User: The target is the SOS response-associated peptidase YedK from Pseudomonas abietaniphila.

Target sequence: MCGGIEAKDKNRAYEPVRVYFPNPKAAFPVMLEDGTDLGWLPWGRRKEQPGSGPQGGWARQESLENGSWAKYRPQRAFGLINRYMEKDAERVSHWFDVEDGQALECVVTGEPGNQRVYVVTASSPLQFSAIHDRWPLIAHIPGDGFIAAY

Starting minibinder: QQSLQPFKGLIQWVAGRLVDRYKEFVAGGRTEEGRQRVKRAAERLARLLGARVPHNPFAREVRRELEPALAANDPEAMARQAERLLERLRELD

Folding the sequences together gives this model.
Amino acid sequence: MCGGIEAKDKNRAYEPVRVYFPNPKAAFPVMLEDGTDLGWLPWGRRKEQPGSGPQGGWARQESLENGSWAKYRPQRAFGLINRYMEKDAERVSHWFDVEDGQALECVVTGEPGNQRVYVVTASSPLQFSAIHDRWPLIAHIPGDGFIAAY
Amino acid sequence: QQSLQPFKGLIQWVAGRLVDRYKEFVAGGRTEEGRQRVKRAAERLARLLGARVPHNPFAREVRRELEPALAANDPEAMARQAERLLERLRELD
């Protein structure tokens, strides 16, 4: 399952920063589907952390589609990241590029001031199925970055 | 005057990608494929600025400077405009 991301950090002169999800302070930059910039949101919710969102940090696309997440009132969002990481069965980390015009598919739960972001996952594409059986879902953002995808 | 602030994260992301494509172009031996990736990233930045911040004076200047850089297919000139934007956005912090 996606174990980390790389994004540009404004506080480090926009140099890339790698964020590993086991870190309880893990966060990454998020934009809502309508273009609203939410800044850096915490990844998921750990057992000891407050909030109403589900424990964990991933949302299965199938669970979103079947309504299992309805009680969390998820909002479609995009992680504005450069790369993501997946570990293989031998615990070797592999980093993958997010292409220009693509973003990490996410959902955001909670209210302003208490929002958390979850990475949407799906079955791995064929070329990556030997690495892991689940994969982060990649969304396409139109060239202007503000028009909702159709 | 229109502010950059509401779209800061998105502009940073798109401008940062252009800088990355230029660095890859240089490191990869200045191939035609690399040059085209820089050009496409610059076109995305120009479209973003025109769509979201068309009335910001700084963004308009960047778009005006991107035009000849794109016409000349000059990757360094394109990347220089992305760096200007990233520096400007740091100043907003």

All structures and outcomes here are computed predictions, untested by experiment.

Suppose someone swaps P6N+K8V+L10R into the binder. P6 grazes target D37, K8 sits near the like-charged target K10, and L10 rests on target M31 and F146. Is that a predicted upgrade?

Expert: No, a predicted downgrade, with no reliable bound arrangement. Arginine may suit that hydrophobic patch poorly, but the three replacements cannot be separated.

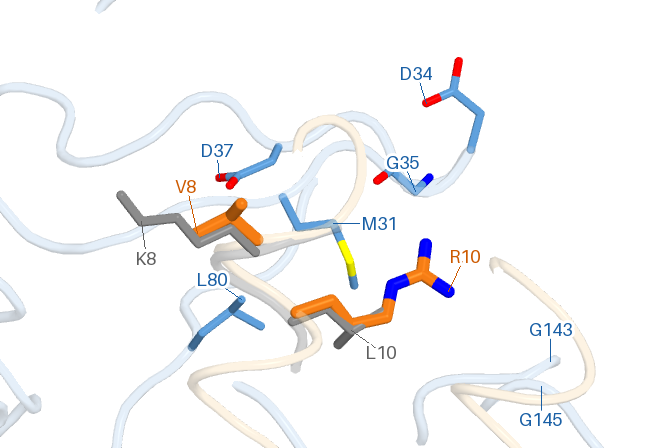
L10R and K8V near target M31, D37 and L80, with old side chains gray, new ones orange and target residues blue. Dashes in these pictures mark polar contacts in a single prediction; the text follows the consensus of the predictions, so the two can differ.

User: Binder R21 forms a salt bridge with target D100. Tell me whether R21L leaves predicted binding better or worse than the start.

Expert: Worse, by the prediction, and no convincing pose emerges. Leucine cannot pair with a carboxylate, so the salt bridge probably matters.

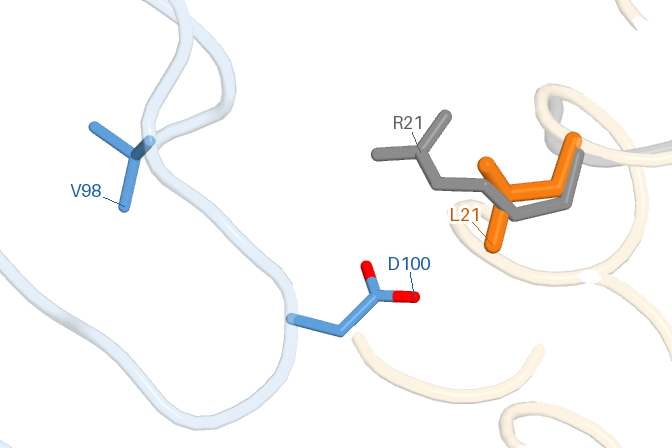
R21L laid onto the earlier pose, beside target V98 and D100.

User: If K8Q alone is made, beside target K10, do you expect a stronger or weaker binder?

Expert: Far stronger in the prediction, making this the best design so far. Q8 only brushes target K10 and D37, so relief of charge repulsion is the likely reason. Binder Q12, R52 and L86 also gain hydrogen bonds, though Q12 loses one to target Y14.

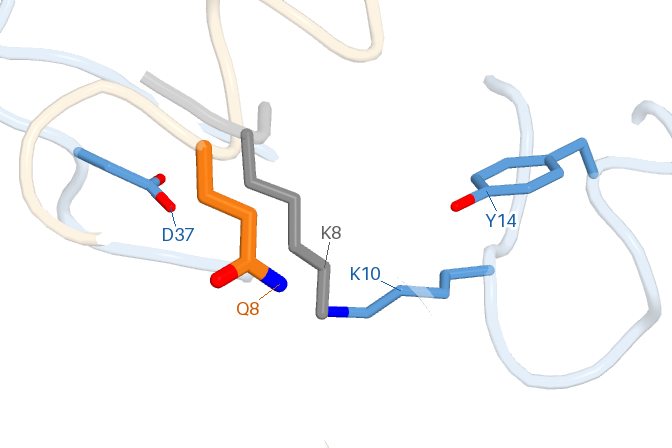
K8Q beside target K10, Y14 and D37.

User: Binder L10 now touches target M31, G16's backbone hydrogen-bonds to target K8, and A51 meets target F146. My colleague expects adding L10F+G16P+A51V to weaken binding. Is that so?

Expert: Yes, the prediction agrees. F10 lies against target M31, D34 and G35, P16 against target K8 and Y14, and V51 against target D144. Proline may strain the first helix, though this trial does not isolate it.

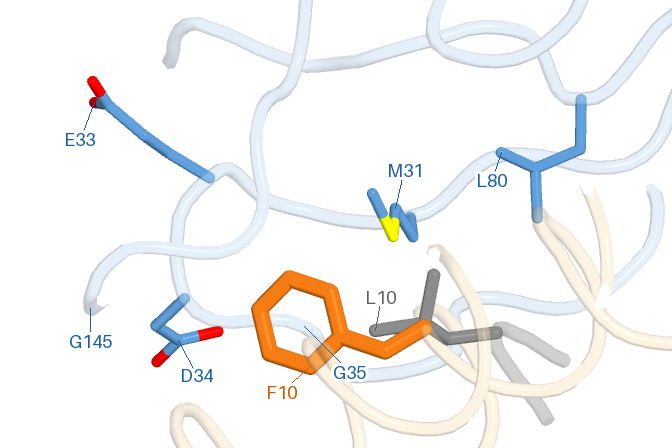
L10F near target M31, D34 and G35.

User: Binder R44 leans on target G143 and D144, while L89 skims target K10 and Y14. Would R44I+L89M be an upgrade?

Expert: No, a large predicted downgrade. I44 touches target D100, M89 has no lasting contact, and binder W13 loses target Q102. Removing a positive charge near two target aspartates plausibly contributes.

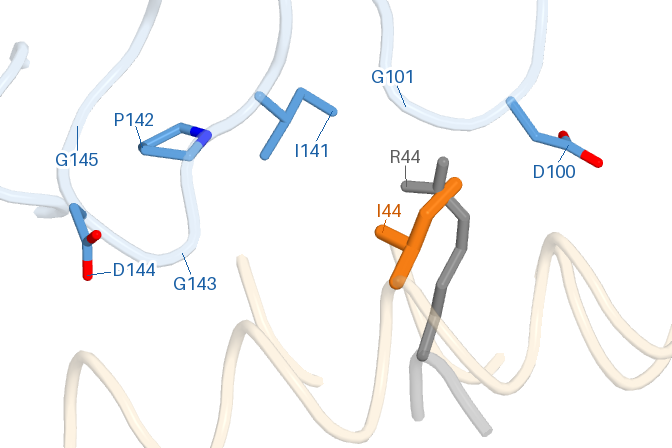
R44I near target D100, G143 and D144.

User: Binder W13 nestles against target L80, Q102 and A103, A51 touches target F146, and D93 pairs with target K10. Is W13S+A51F+D93K better or worse?

Expert: Far worse for predicted binding. S13 hardly reaches target L80, F51 meets target G143 and D144, and K93 has no stable partner. Losing both the large ring and the salt bridge probably costs more than phenylalanine can supply.

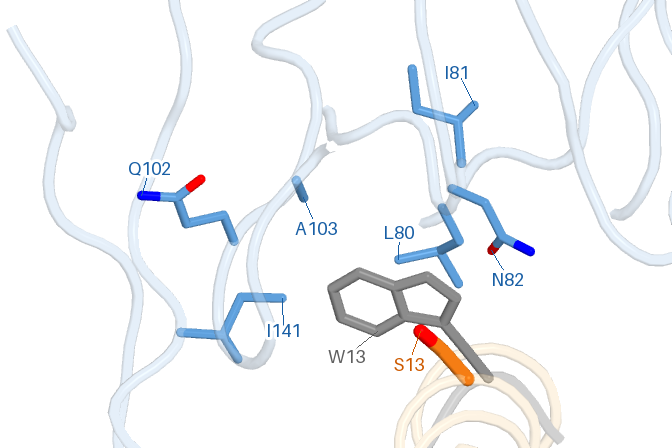
W13S near target L80, Q102 and A103.

User: Binder R17 forms a salt bridge with target D100 and hydrogen bonds to the target backbone at I81 and V98. L48 rests on target F146. Would you call R17Y+L48R stronger or weaker?

Expert: Much weaker, as modelled. There is no dependable pose, so contacts cannot explain it. Tyrosine may fit poorly, or arginine may be unsuited to leucine's hydrophobic contact.

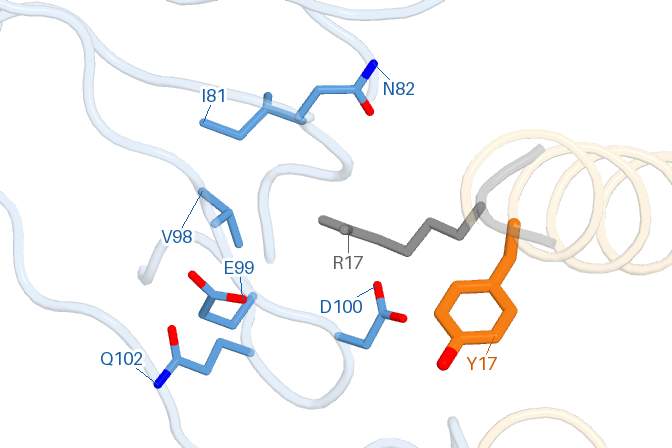
R17Y laid onto the earlier pose, near target I81, V98 and D100.

User: Binder G9's backbone hydrogen-bonds to target D37, L10 touches target M31, and R63 has no regular target partner. Does G9H+L10Y+R63A bind more poorly, as my colleague predicts?

Expert: No, it is predicted to bind more strongly, and these replacements join K8Q. H9 keeps the backbone bond, adds another hydrogen bond to target D37, and lies against target D37 and G39. Y10 spans target M31 and F146, while A63 still lacks a partner. Fuller coverage of this surface may explain the gain, though no single replacement can claim it.

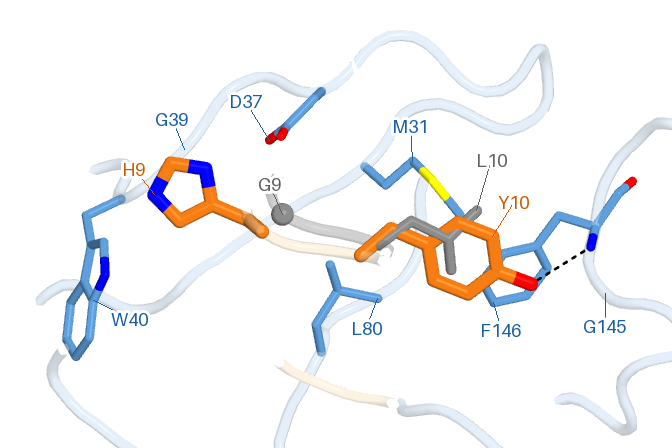
L10Y and G9H near target M31, D37, G39 and F146.

User: Binder L48 and A51 now graze target D144, A51 also brushes target A148, and L86 holds target Y14 through packing and a backbone hydrogen bond. Suppose L48N+A51V+L86I goes in. An upgrade?

Expert: No, a computed downgrade. N48 hydrogen-bonds to target D144 and V51 skims target I147, but I86 keeps only the packing with target Y14. Binder Q12 and L89 lose hydrogen bonds too, and these losses may outweigh the additions.

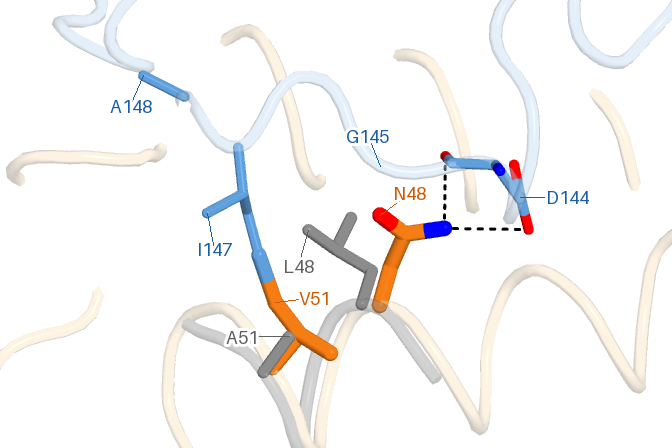
A51V and L48N near target D144, I147 and A148.

User: Tell me whether A51G+L89Q+D93E does better or worse. Binder A51 lightly touches target D144 and A148, while target K10 takes a backbone hydrogen bond from binder L89 and a salt bridge from binder D93.

Expert: Worse for modelled binding. G51 loses contact, Q89 merely brushes target K10 and Y14, and E93 touches target K10 without the salt bridge. Binder Q8 also loses its bond to that lysine, suggesting a disrupted polar network.

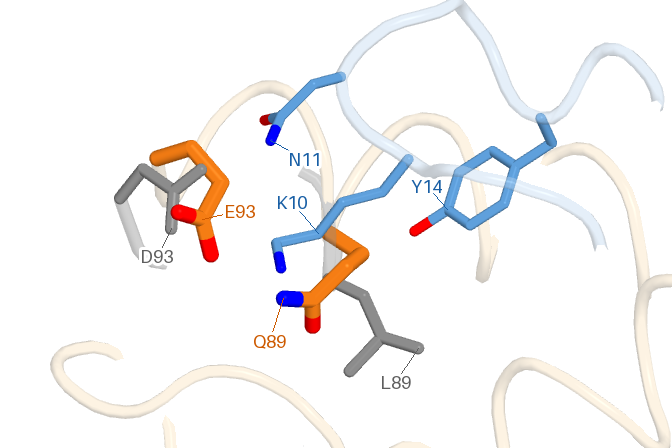
D93E and L89Q near target K10, N11 and Y14.

User: Binder Y10 covers target M31 and F146. If Y10K is made, is the result stronger or weaker?

Expert: Weaker, in the prediction. The lysine contacts target M31, I147 and Y150, and hydrogen-bonds to the backbones of the last two. Those bonds apparently do not make up for exchanging a ring for a charge on a hydrophobic surface.

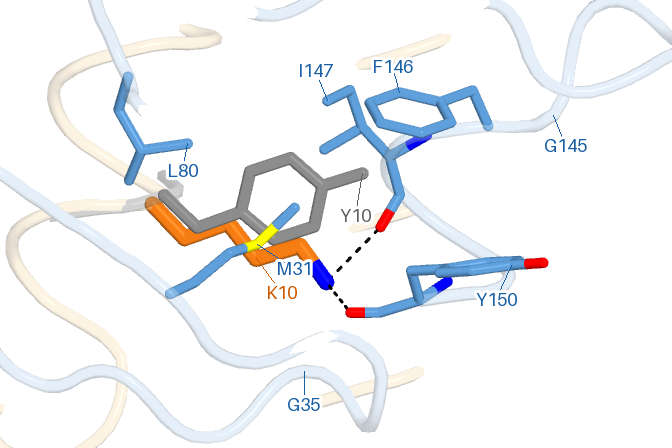
Y10K near target M31, F146, I147 and Y150.

User: Binder A51 skims target D144 and A148, R52 rests on target I147, and L86 holds target Y14. My colleague expects poorer binding from A51P+R52K+L86N. What is your opinion?

Expert: The prediction supports your colleague. P51 meets target I147, but K52 and N86 make no persistent contact. The binder shifts, and its Q8 and H9 lose backbone bonds to target D37. Proline in a helix and the lost packing are both plausible causes.

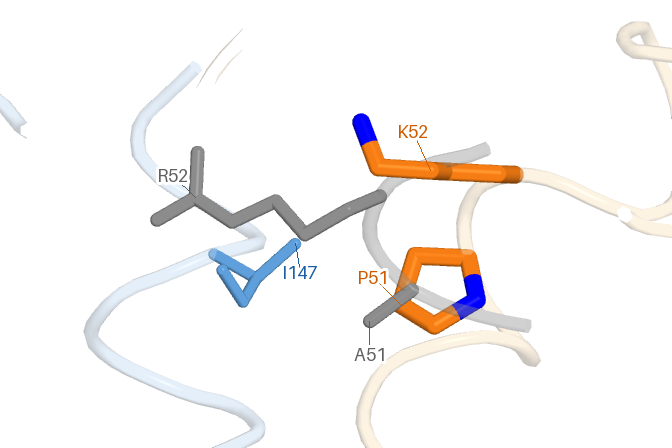
A51P and R52K near target I147, with the old binder laid onto the new pose.

User: Binder F7 grazes target G35 and D37, and R17 still bonds to target I81, V98 and D100. Would F7N+R17H be an upgrade?

Expert: Yes, a predicted upgrade, and both replacements carry forward. N7 brushes target D37, while H17 rests on target D100 without arginine's salt bridge or hydrogen bonds. These local contacts do not explain the gain, although binder R52's new hydrogen bond to the backbone of target G35 may help.

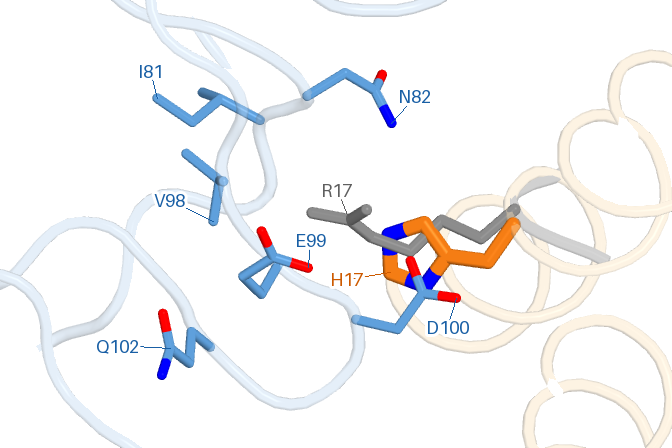
R17H near target I81, V98 and D100.

User: Binder Q8 hydrogen-bonds to target K10 and D37, L48 grazes target D144, and R90 contacts target K10, A13 and Y14. Is Q8W+L48Y+R90Y better or worse than the best design so far?

Expert: Worse for computed binding. W8 keeps only the backbone bond to target D37, Y48 meets target F146, and Y90 retains only packing against target Y14. The aromatic replacements seem to sacrifice useful contacts around target K10.

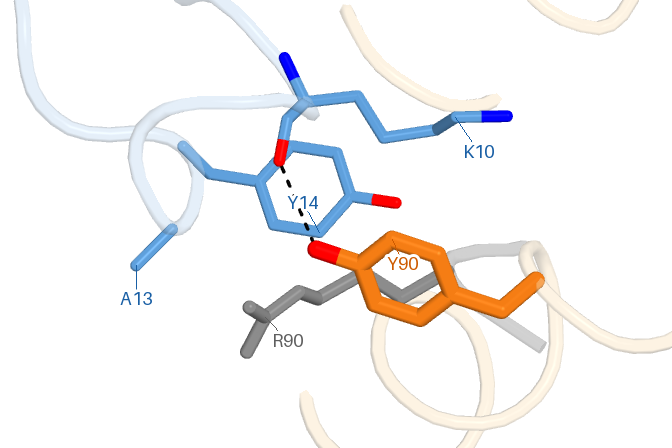
R90Y beside target K10, A13 and Y14.

User: Binder H9 hydrogen-bonds to target D37 and touches target G39, while A41 just reaches target D100. Would you call H9Y+A41H stronger or weaker?

Expert: Far weaker, as predicted, with no trustworthy pose. Either larger side chain might crowd the interface, but there are no contacts to settle it.

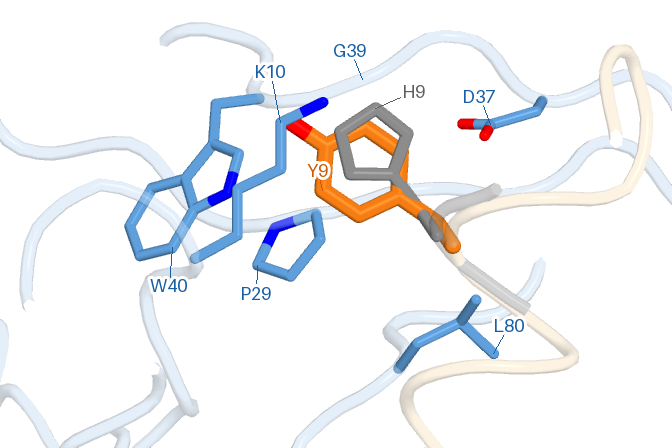
H9Y near target D37, G39 and W40.

User: Which design is best overall, and what does this target want?

Expert: The best carries F7N+K8Q+G9H+L10Y+R17H+R63A. Its interface is confidently modelled, and it is predicted to bind far better than the start.

Final sequence: QQSLQPNQHYIQWVAGHLVDRYKEFVAGGRTEEGRQRVKRAAERLARLLGARVPHNPFAREVARELEPALAANDPEAMARQAERLLERLRELD

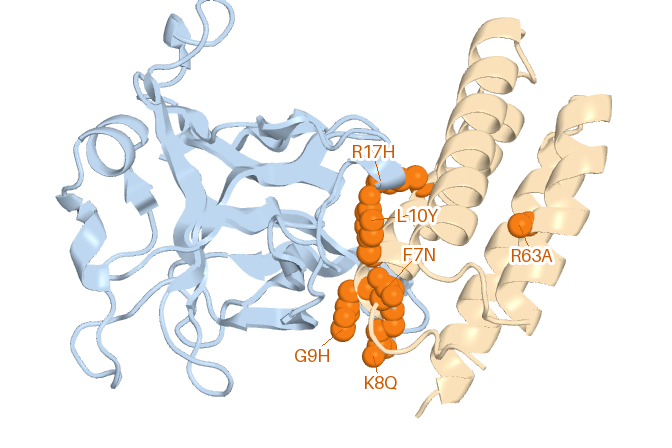
The whole final complex, with the target pale blue, the binder pale orange and side chains that differ from the start as orange spheres.

The predictions favor a first helix with aromatic packing: binder Y10 on target M31 and I147, and W13 against target L80, Q102, A103 and I141. Beside these they favor polar hydrogen bonders, with neutral Q8 facing target K10 and H9 facing target D37.

Around this core, the favored charges complement the target's. Binder R21 and R44 pair with target D100, where H17 can sit without a salt bridge, while D20 pairs with target K8 and D93 with target K10. Binder L86 and R90 hold target Y14, and R52 bonds to target G35.

The single replacements argue most clearly against lysine at binder positions 8 and 10 and against leucine at 21. The combined trials more tentatively discourage prolines within helices, shrinking W13, and giving up contacts with target K10 and Y14, even in exchange for new hydrogen bonds elsewhere.